How do you grip the face of a β-sheet? Most of its backbone hydrogen bonds are already spoken for, so a binder must work largely with side chains. Our site, on an HTH OST-type domain-containing protein from Xanthomonas, mixes greasy residues that favor burial with charged ones that need a partner once water is pushed aside.

Here is the target: MTSSPSSGAADQAAAPVSPKLSAEQMLSRLLTLLRTSRSVAEFTPERLHEVMGVEMDYARDGSGRYGFGEKVSRDWVHGFEVNMKKADPRLIFSFDPVVPGASPAMRDLCRVDFDQFTSELEEMGFVRERYYDSPPAAPNGGPKPSHGPWMYDSFERPGMWLQVYPRDESIGSDDAVRHSCVQMVIVG

And here is the starting nanobody: DVQLVESGGGLVQAGGSLRLSCAASGFTIRRSIMYWGRQAPGKGREWVSFILPFSDATAYASSVKGRFTISRDNAKNTLYLQMNNLKPEDTALYYCAKHTPFGWIEGGDSWGQGTQVTVSS

Predicted structure:
């Protein structure tokens, strides 16, 4: 074992990521917030602190945004924000890559996957509808598909709506078993 | 790499109109929360308008509501801001941005260098 300064780049024990919430905790607490609230108007800093278990940070850019965000893994950040100064306030949650434009694997953030998250929404009384992009043009004159790729599912109940955006991840060695993670959630 | 390039600014008389464009690369604007912000000389940055993915839901700062319209062309991966009935107080560097989770990614949201709009009385 050398004590060379260059050996630190391979030493994974020296700088672990220690988030305040795991991805599973973040998504589970978001579900609790939705289950126990009637509208986005309830998502005050105090309410979010109580349910999500983290302190809110406040934007210094004059926008009125508040929320929480942190690196949840080496490649991913998770976080949410609210802006009550807008006419139609929204809560926006997302996982985003640490490196802008990167597309790292998401499978380690996917214990509460898309199916589990959306099943819990339906259990809360939300009515689901799936949305697809426009179909692509058919090359060589073949029949057009009836829709493009899946974009998100929408959910509605009195006083609240959601859009839940998937990220497709293949799990294991067989593409026949597709696994979708939750990439982004918008609540309004 | 995420890149945002604004264009369409310029000098215009009060009451006039401009259309700003923001060409995006490295990501798909249809799947992103996109917004326009502006920075007047000697002031902090102010958000102007945003557009949500897919649903086309939009919001506007009260100072521009009814005069400005945000839109996007998904085929060109380009965001637009139509600015009508311009006023001298709209003078600012205008920039487009891609939202990132609040406060966590080093450097914050991704944005372009901006395009100058100057409104003369």
């Amino acid at each position: 074992m050398t004590s060379s300064p260059s050996s630190g780049a391979a030493d994974q024990a020296a700088a672990p990521v220690s988030p305040k919430l795991s991805a599973e905790q973040m998504l589970s607490r978001l579900l609790t917030l939705l289950r126990t609230s009637r509208s986005v108007a309830e998502f005050t800093p105090e309410r979010l602190h109580e349910v999500m278990g983290v302190e809110m940070d406040y934007a210094r850019d004059g926008s009125g945004r508040y929320g929480f965000g942190e690196k949840v893994s080496r490649d991913w950040v998770h976080g949410f924000e609210v802006n009550m100064k807008k006419a139609d306030p929204r809560l926006i949650f997302s996982f985003d890559p640490v490196v802008p434009g990167a597309s790292p694997a998401m499978r380690d953030l996917c214990r509460v996957d898309f199916d589990q998250f959306t099943s819990e929404l339906e259990e809360m009384g939300f009515v689901r509808e799936r949305y697809y992009d426009s179909p692509p043009a058919a090359p060589n004159g073949g029949p057009k598909p009836s829709h493009g790729p899946w974009m998100y599912d929408s959910f509605e109940r009195p006083g609240m709506w959601l859009q839940v955006y998937p990220r497709d991840e293949s799990i294991g060695s067989d593409d026949a078993v597709r696994h979708s993670c939750v990439q982004m959630v918008i609540v309004g | 790499d995420v890149q945002l390039v604004e264009s369409g600014g310029g000098l215009v008389q009060a009451g006039g109109s401009l259309r700003l464009s923001c060409a995006a690369s490295g990501f798909t604007i249809r799947r992103s929360i996109m917004y326009w912000g502006r920075q007047a000389p000697g002031k902090g940055r102010e958000w102007v308008s945003f557009i949500l993915p897919f649903s086309d839901a939009t919001a506007y700062a009260s100072s521009v509501k009814g005069r400005f319209t945000i839109s996007r062309d998904n085929a060109k991966n380009t965001l637009y801001l139509q600015m009508n009935n311009l006023k001298p107080e709209d003078t600012a560097l205008y920039y487009c941005a891609k939202h990132t989770p609040f406060g966590w990614i080093e450097g914050g949201d991704s944005w372009g260098q901006g395009t100058q709009v100057t409104v003369s009385s």

Every structure and outcome we discuss comes from a prediction model, and real binding may differ. Numbering runs sequentially along each chain, with no antibody scheme. We compare each mutant with the working design, the best so far, beginning with a nanobody that has no reliable placement on the target.

## Mutant 1: three CDR3 positions

We begin with H99G/P101M/I105A, and predicted affinity decreases. CDR3 loses a histidine ring, a rigid proline and a branched hydrophobe, which may loosen the loop. But neither version docks convincingly, so contacts cannot tell us why.

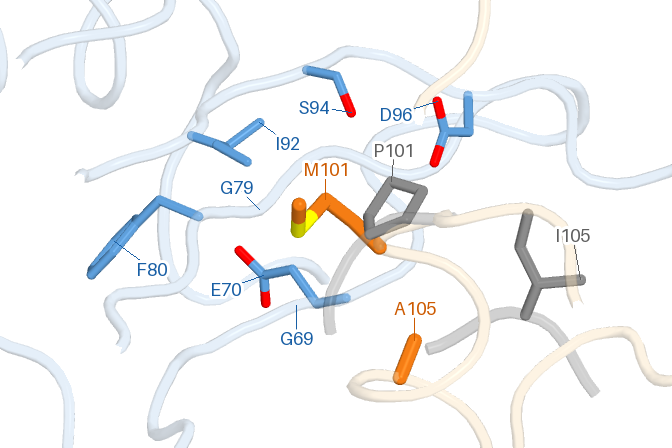
P101M/I105A, with old side chains gray, new ones orange, and target residues including Glu70, Gly79 and Ser94 blue. The close-ups each come from a single predicted structure, whose polar contacts are dashed; the text goes by what most predictions agree on, which may be fewer bonds.

## Mutant 2: aromatic rings

With R30W/F102V, predicted affinity also decreases. CDR1 trades a positive charge for a broad ring, while CDR3 gives up a ring for a small valine. The placement remains uncertain, and so does the cause.

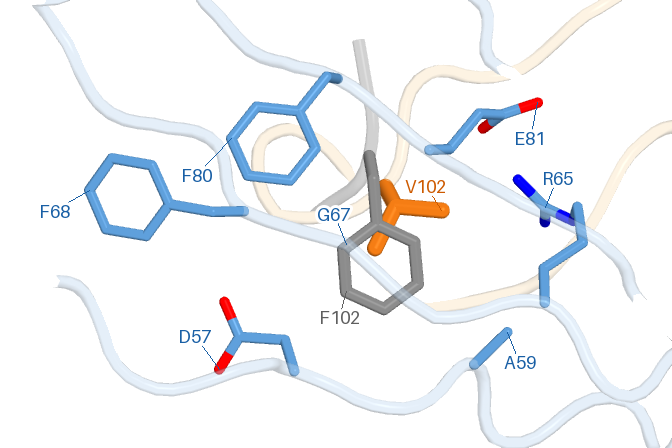
F102V beside target Asp57, Arg65, Gly67 and Glu81.

## Mutant 3: charge in CDR1 and CDR2

R31G/P53E decreases predicted affinity. Both changes make the binder more negative and allow more backbone movement, but we have no trustworthy interface against which to judge them.

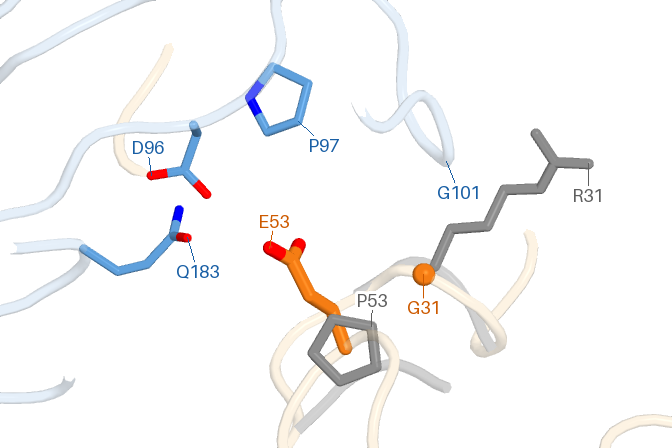
R31G/P53E near target Asp96, Pro97 and Gln183, with the old binder overlaid on the new pose.

## Mutant 4: two glutamates

Next comes G26E/P101E, with a decrease in predicted affinity. CDR1 and CDR3 each acquire an acid. Carboxylates are costly to bury unpaired, though without a settled pose we cannot say that happens here.

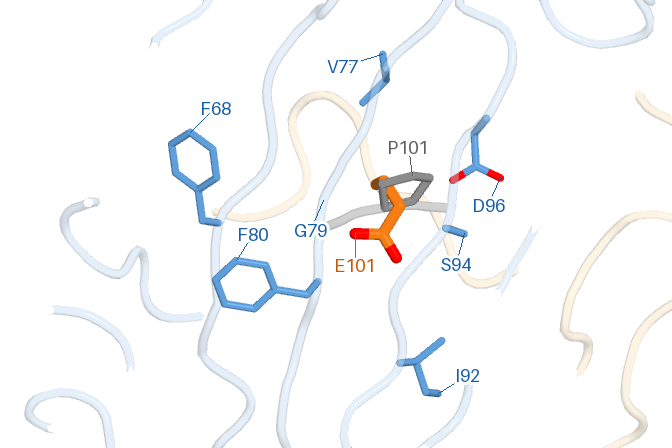
P101E among target Val77, Gly79, Ser94 and Asp96.

## Mutant 5: leucine and asparagine

Predicted affinity decreases for F54L/H99N. The CDR2 position stays hydrophobic and the CDR3 position stays polar, but each loses its ring. Again, the docking is too uncertain to explain the result.

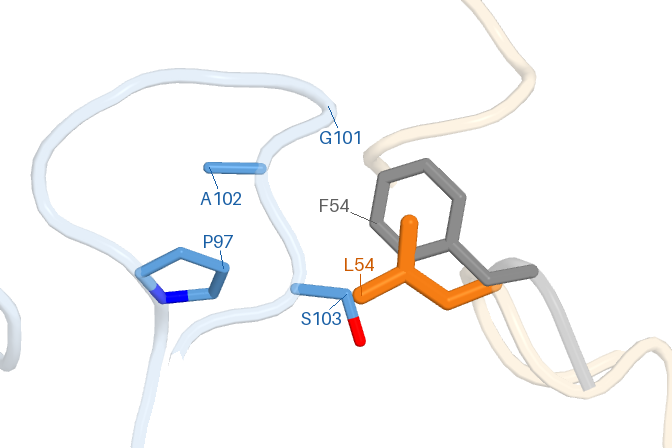
F54L near target Pro97, Gly101 and Ala102, with the old binder superimposed on the new pose.

## Mutant 6: redistributing polarity

Now take R31L/P101S/I105E: predicted affinity decreases. CDR1 becomes greasier and CDR3 more polar, with no dependable binding mode emerging. The starting nanobody is still our working design.

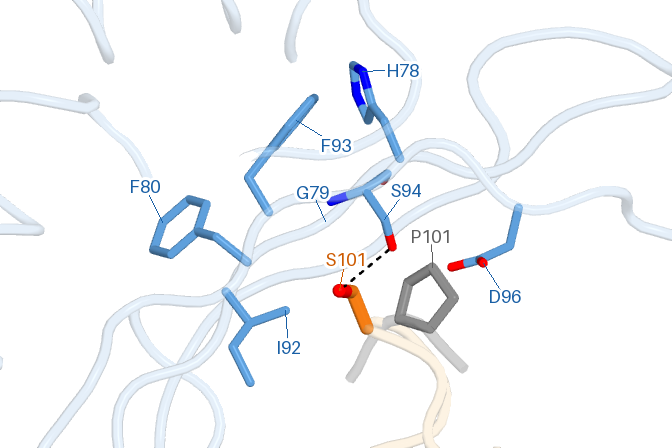
P101S beside target Gly79, Ile92, Ser94 and Asp96.

## Mutant 7: asparagine and serine

A57N/P101S brings a large increase in predicted affinity and becomes the working design. We now have a pose to read. In CDR2, Asn57 hydrogen-bonds to target Arg90. In CDR3, Ser101 rests against target Gly79 and hydrogen-bonds to the backbones of Gly79 and Ser94, as well as the Ser94 side chain. Its own backbone bonds to target Asp96.

Proline has neither a hydroxyl nor a backbone NH, so serine plausibly suits this polar patch better. But remember that mutant 6 also carries Ser101. The accompanying changes matter, and the credit here belongs to the pair.

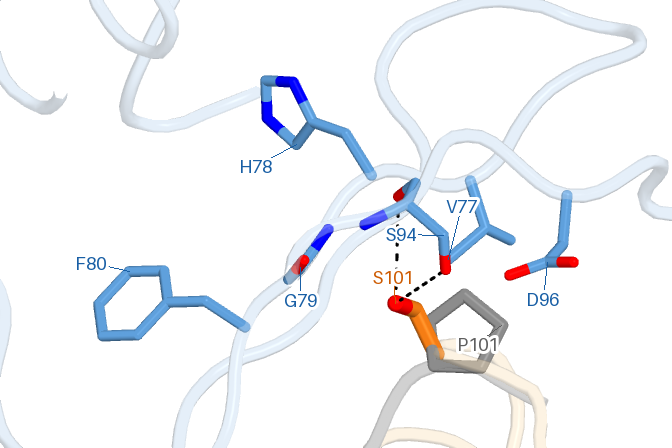
P101S with target Val77, Gly79, Ser94 and Asp96.

## Mutant 8: related side chains

For N57E/S101T/I105M, predicted affinity decreases. Binder Glu57 forms a salt bridge with target Arg90, which sounds attractive. However, Thr101, while still bonding to target Ser94, loses serine's bonds to the target backbone. Met105 touches target Asp57, abandoning the Gly69, Glu70 and Val77 patch that isoleucine covers. These losses may outweigh the new charge pair.

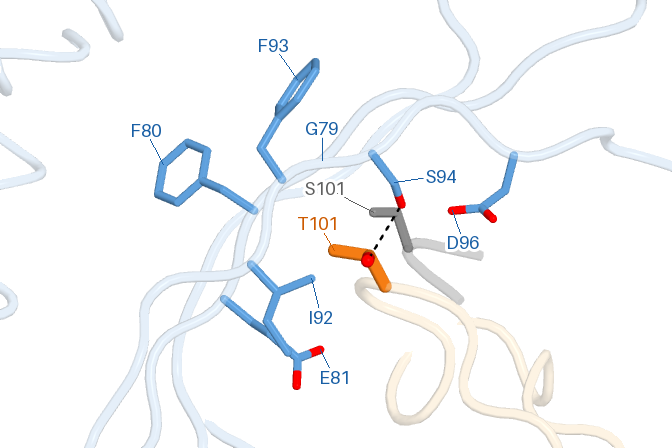
S101T among target Gly79, Phe80, Ile92 and Ser94.

## Mutant 9: three hydroxyl-bearing positions

S55K/T58Y/S101G decreases predicted affinity sharply. In CDR2, Lys55 loses serine's faint contact with target Tyr152, and Tyr58, like threonine, only grazes target Arg90. Gly101 keeps the backbone bond to target Asp96 but has no side chain to engage Gly79 or Ser94. Binder Trp104 also loses its bond to target Glu81. The thinner CDR3 network is a likely contributor, though nothing isolates it.

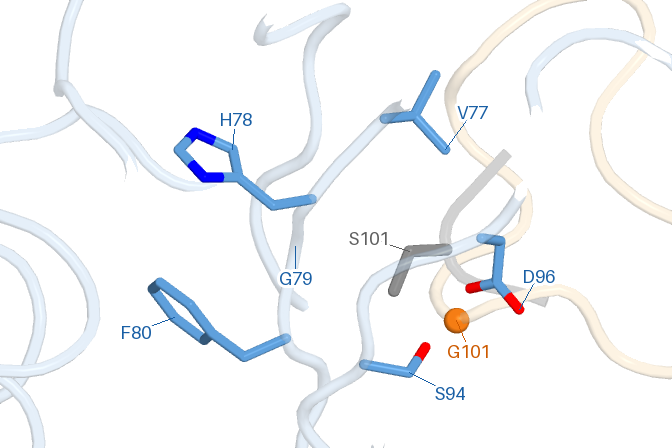
S101G next to target Gly79, Ser94 and Asp96.

## Mutant 10: moving an arginine

Predicted affinity decreases with R30T/F54R. In CDR1, Arg30 makes a salt bridge to target Asp133, which the short, neutral threonine scarcely reaches. In CDR2, Phe54 lies against target Met151, Tyr152 and Tyr165, whereas arginine retains only Tyr152. The binder also shifts. It seems the charge is more useful beside the acid, and the ring among the tyrosines.

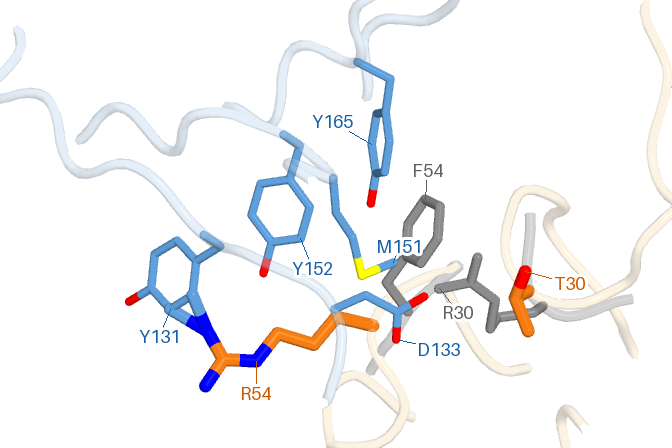
R30T/F54R with target Asp133, Met151, Tyr152 and Tyr165.

## Mutant 11: resizing CDR1 and CDR3 residues

R30S/I33Y/S101F produces a large decrease in predicted affinity. The binder no longer has a credible placement. We have removed Arg30's charge, Ser101's hydroxyl, and the isoleucine that nestles against target Ile92, Met184 and Ile186. Two rigid rings may fit poorly here, but there are no reliable new contacts to confirm that.

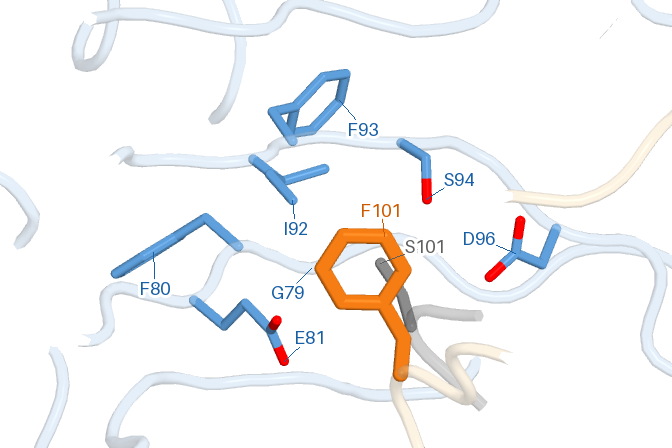
S101F amid target Gly79, Glu81, Ile92 and Asp96.

## Mutant 12: lysine and histidine in CDR3

With S101K/W104H, predicted affinity decreases steeply. Lys101 gains a salt bridge to target Asp96 and still bonds to Ser94, but loses the bonds to the target backbone. Trp104 spreads across target residues 57–59 and 65–68 and bonds to Glu81; the smaller histidine instead meets Val77 and Asp96. As the binder moves, its Ile33 also parts from target Ile186. One salt bridge apparently cannot repay all this, though we cannot judge lysine separately.

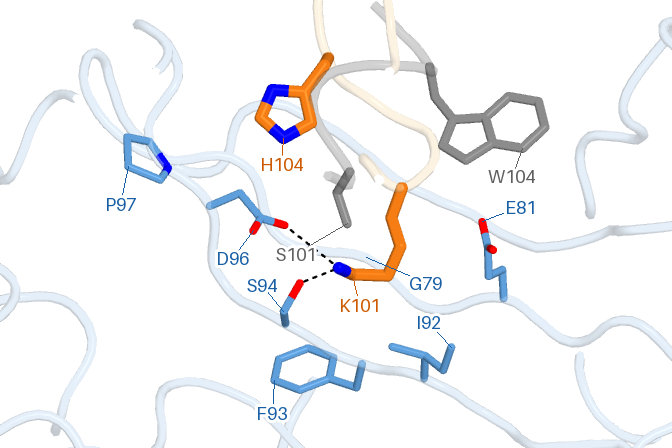
S101K/W104H near target Glu81, Ser94 and Asp96, with the old binder laid over the new pose.

## Mutant 13: neighbors in CDR2

A large decrease in predicted affinity follows L52S/P53V. Binder Leu52 leans on target Ile186, while serine finds no lasting partner. Pro53 touches target Tyr165 and Met184, while valine keeps only the tyrosine. This hydrophobic patch probably needs covering, and proline may also help hold the loop in shape.

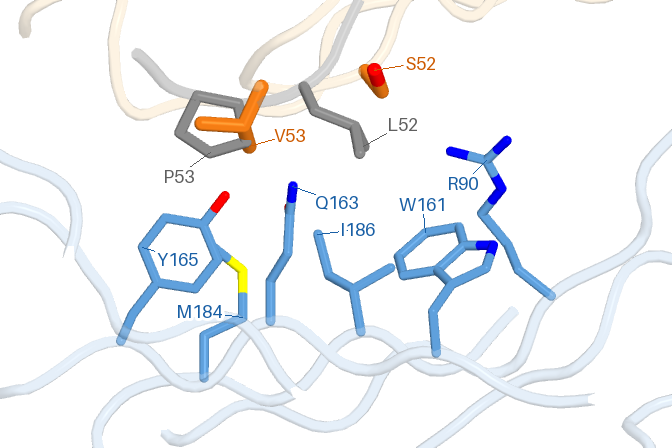
L52S/P53V facing target Trp161, Tyr165, Met184 and Ile186.

## Mutant 14: leucine, arginine and glutamine

F50L/S101R/I105Q increases predicted affinity, and we carry all three changes forward. Arg101 keeps hydrogen bonds to the target's Gly79 backbone and Ser94, adds a salt bridge to Asp96, and extends its packing to Phe80, Glu81, Ile92 and Phe93. It thus combines features we saw separately with serine and lysine.

The other changes shed contacts. In CDR2, Leu50 only brushes target Lys86 and Arg90, where phenylalanine sits snugly, and Gln105 has no consistent partner. Meanwhile the pose adjusts, bringing binder Leu52 against target Trp161 and giving the Pro53 backbone a bond to target Tyr165. Arginine is a tempting explanation, but the gain belongs to the combination.

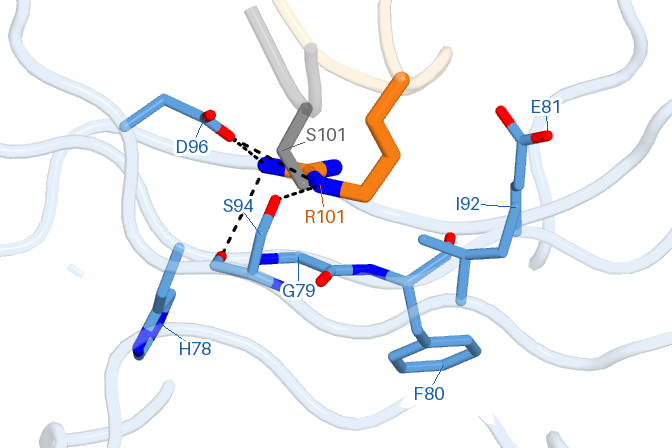
S101R alongside target Gly79, Glu81, Ile92, Ser94 and Asp96.

## Mutant 15: either side of position 101

T100N/F102P greatly decreases predicted affinity. Asn100 loses threonine's backbone bond to target Arg65. Phe102 covers target residues 57–59 and 65–67 and bonds through its backbone to Glu81. Proline, lacking an NH, loses that bond and settles around target Gly79 and Ile92, while binder Arg101 leaves Gly79. CDR3 appears to slip out of register.

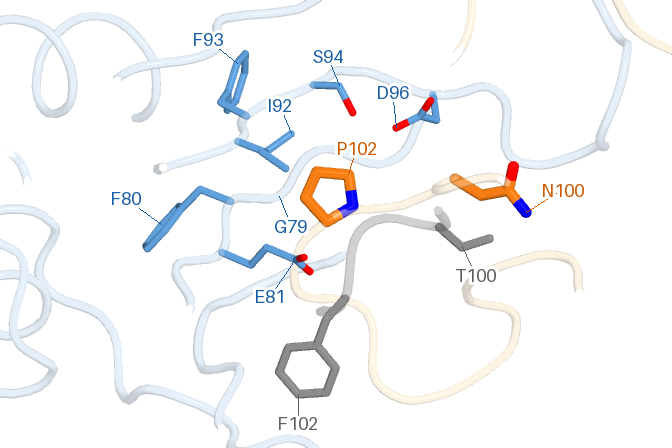
T100N/F102P near target Gly79, Glu81, Ile92 and Ser94.

## What this target asks for

The best design overall is mutant 14, which differs from the start by F50L/A57N/P101R/I105Q: DVQLVESGGGLVQAGGSLRLSCAASGFTIRRSIMYWGRQAPGKGREWVSLILPFSDNTAYASSVKGRFTISRDNAKNTLYLQMNNLKPEDTALYYCAKHTRFGWQEGGDSWGQGTQVTVSS

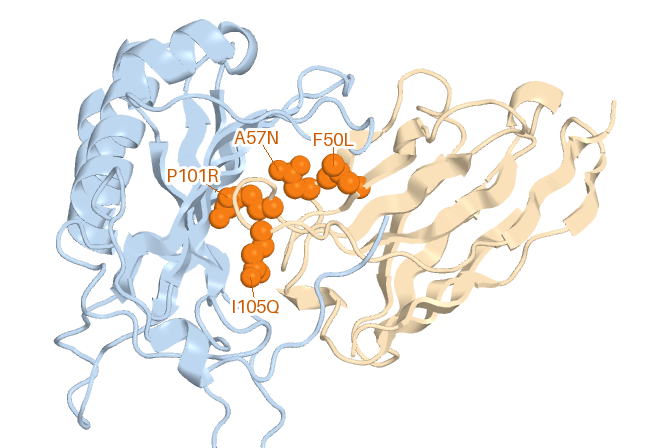
The whole final complex, with the target pale blue, the binder pale orange and side chains that differ from the start as orange spheres.

Its predicted affinity is far above that of the start, although the interface is modelled with only moderate confidence, and grouped changes leave individual preferences tentative.

In CDR3, the predictions favor a hydrogen-bond donor at 101 that reaches the target's Gly79 backbone and Ser94. Serine can do this, and arginine also pairs with Asp96. They favor aromatics nearby: Phe102 over target Gly67, and Trp104, now against target Glu70, Lys71 and Val77. Binder His99, the Thr100 backbone and Asp109 supply polar partners for target Arg65.

In CDR1 and CDR2, they favor hydrophobic Ile33, Leu52, Pro53 and Phe54 across the target surface running from Ile92 and Ile186 to Tyr165 and Tyr152. Around these sit a positive Arg30 for target Asp133 and an amide, Asn57, for target Arg90 and Gln163.

The predictions disfavor combinations that make this hydrophobic group polar, strip away the large CDR3 aromatics, put glycine or a ring at 101, or place proline at 102. And a new salt bridge is no guarantee of higher predicted affinity when packing and backbone bonds are lost along the way.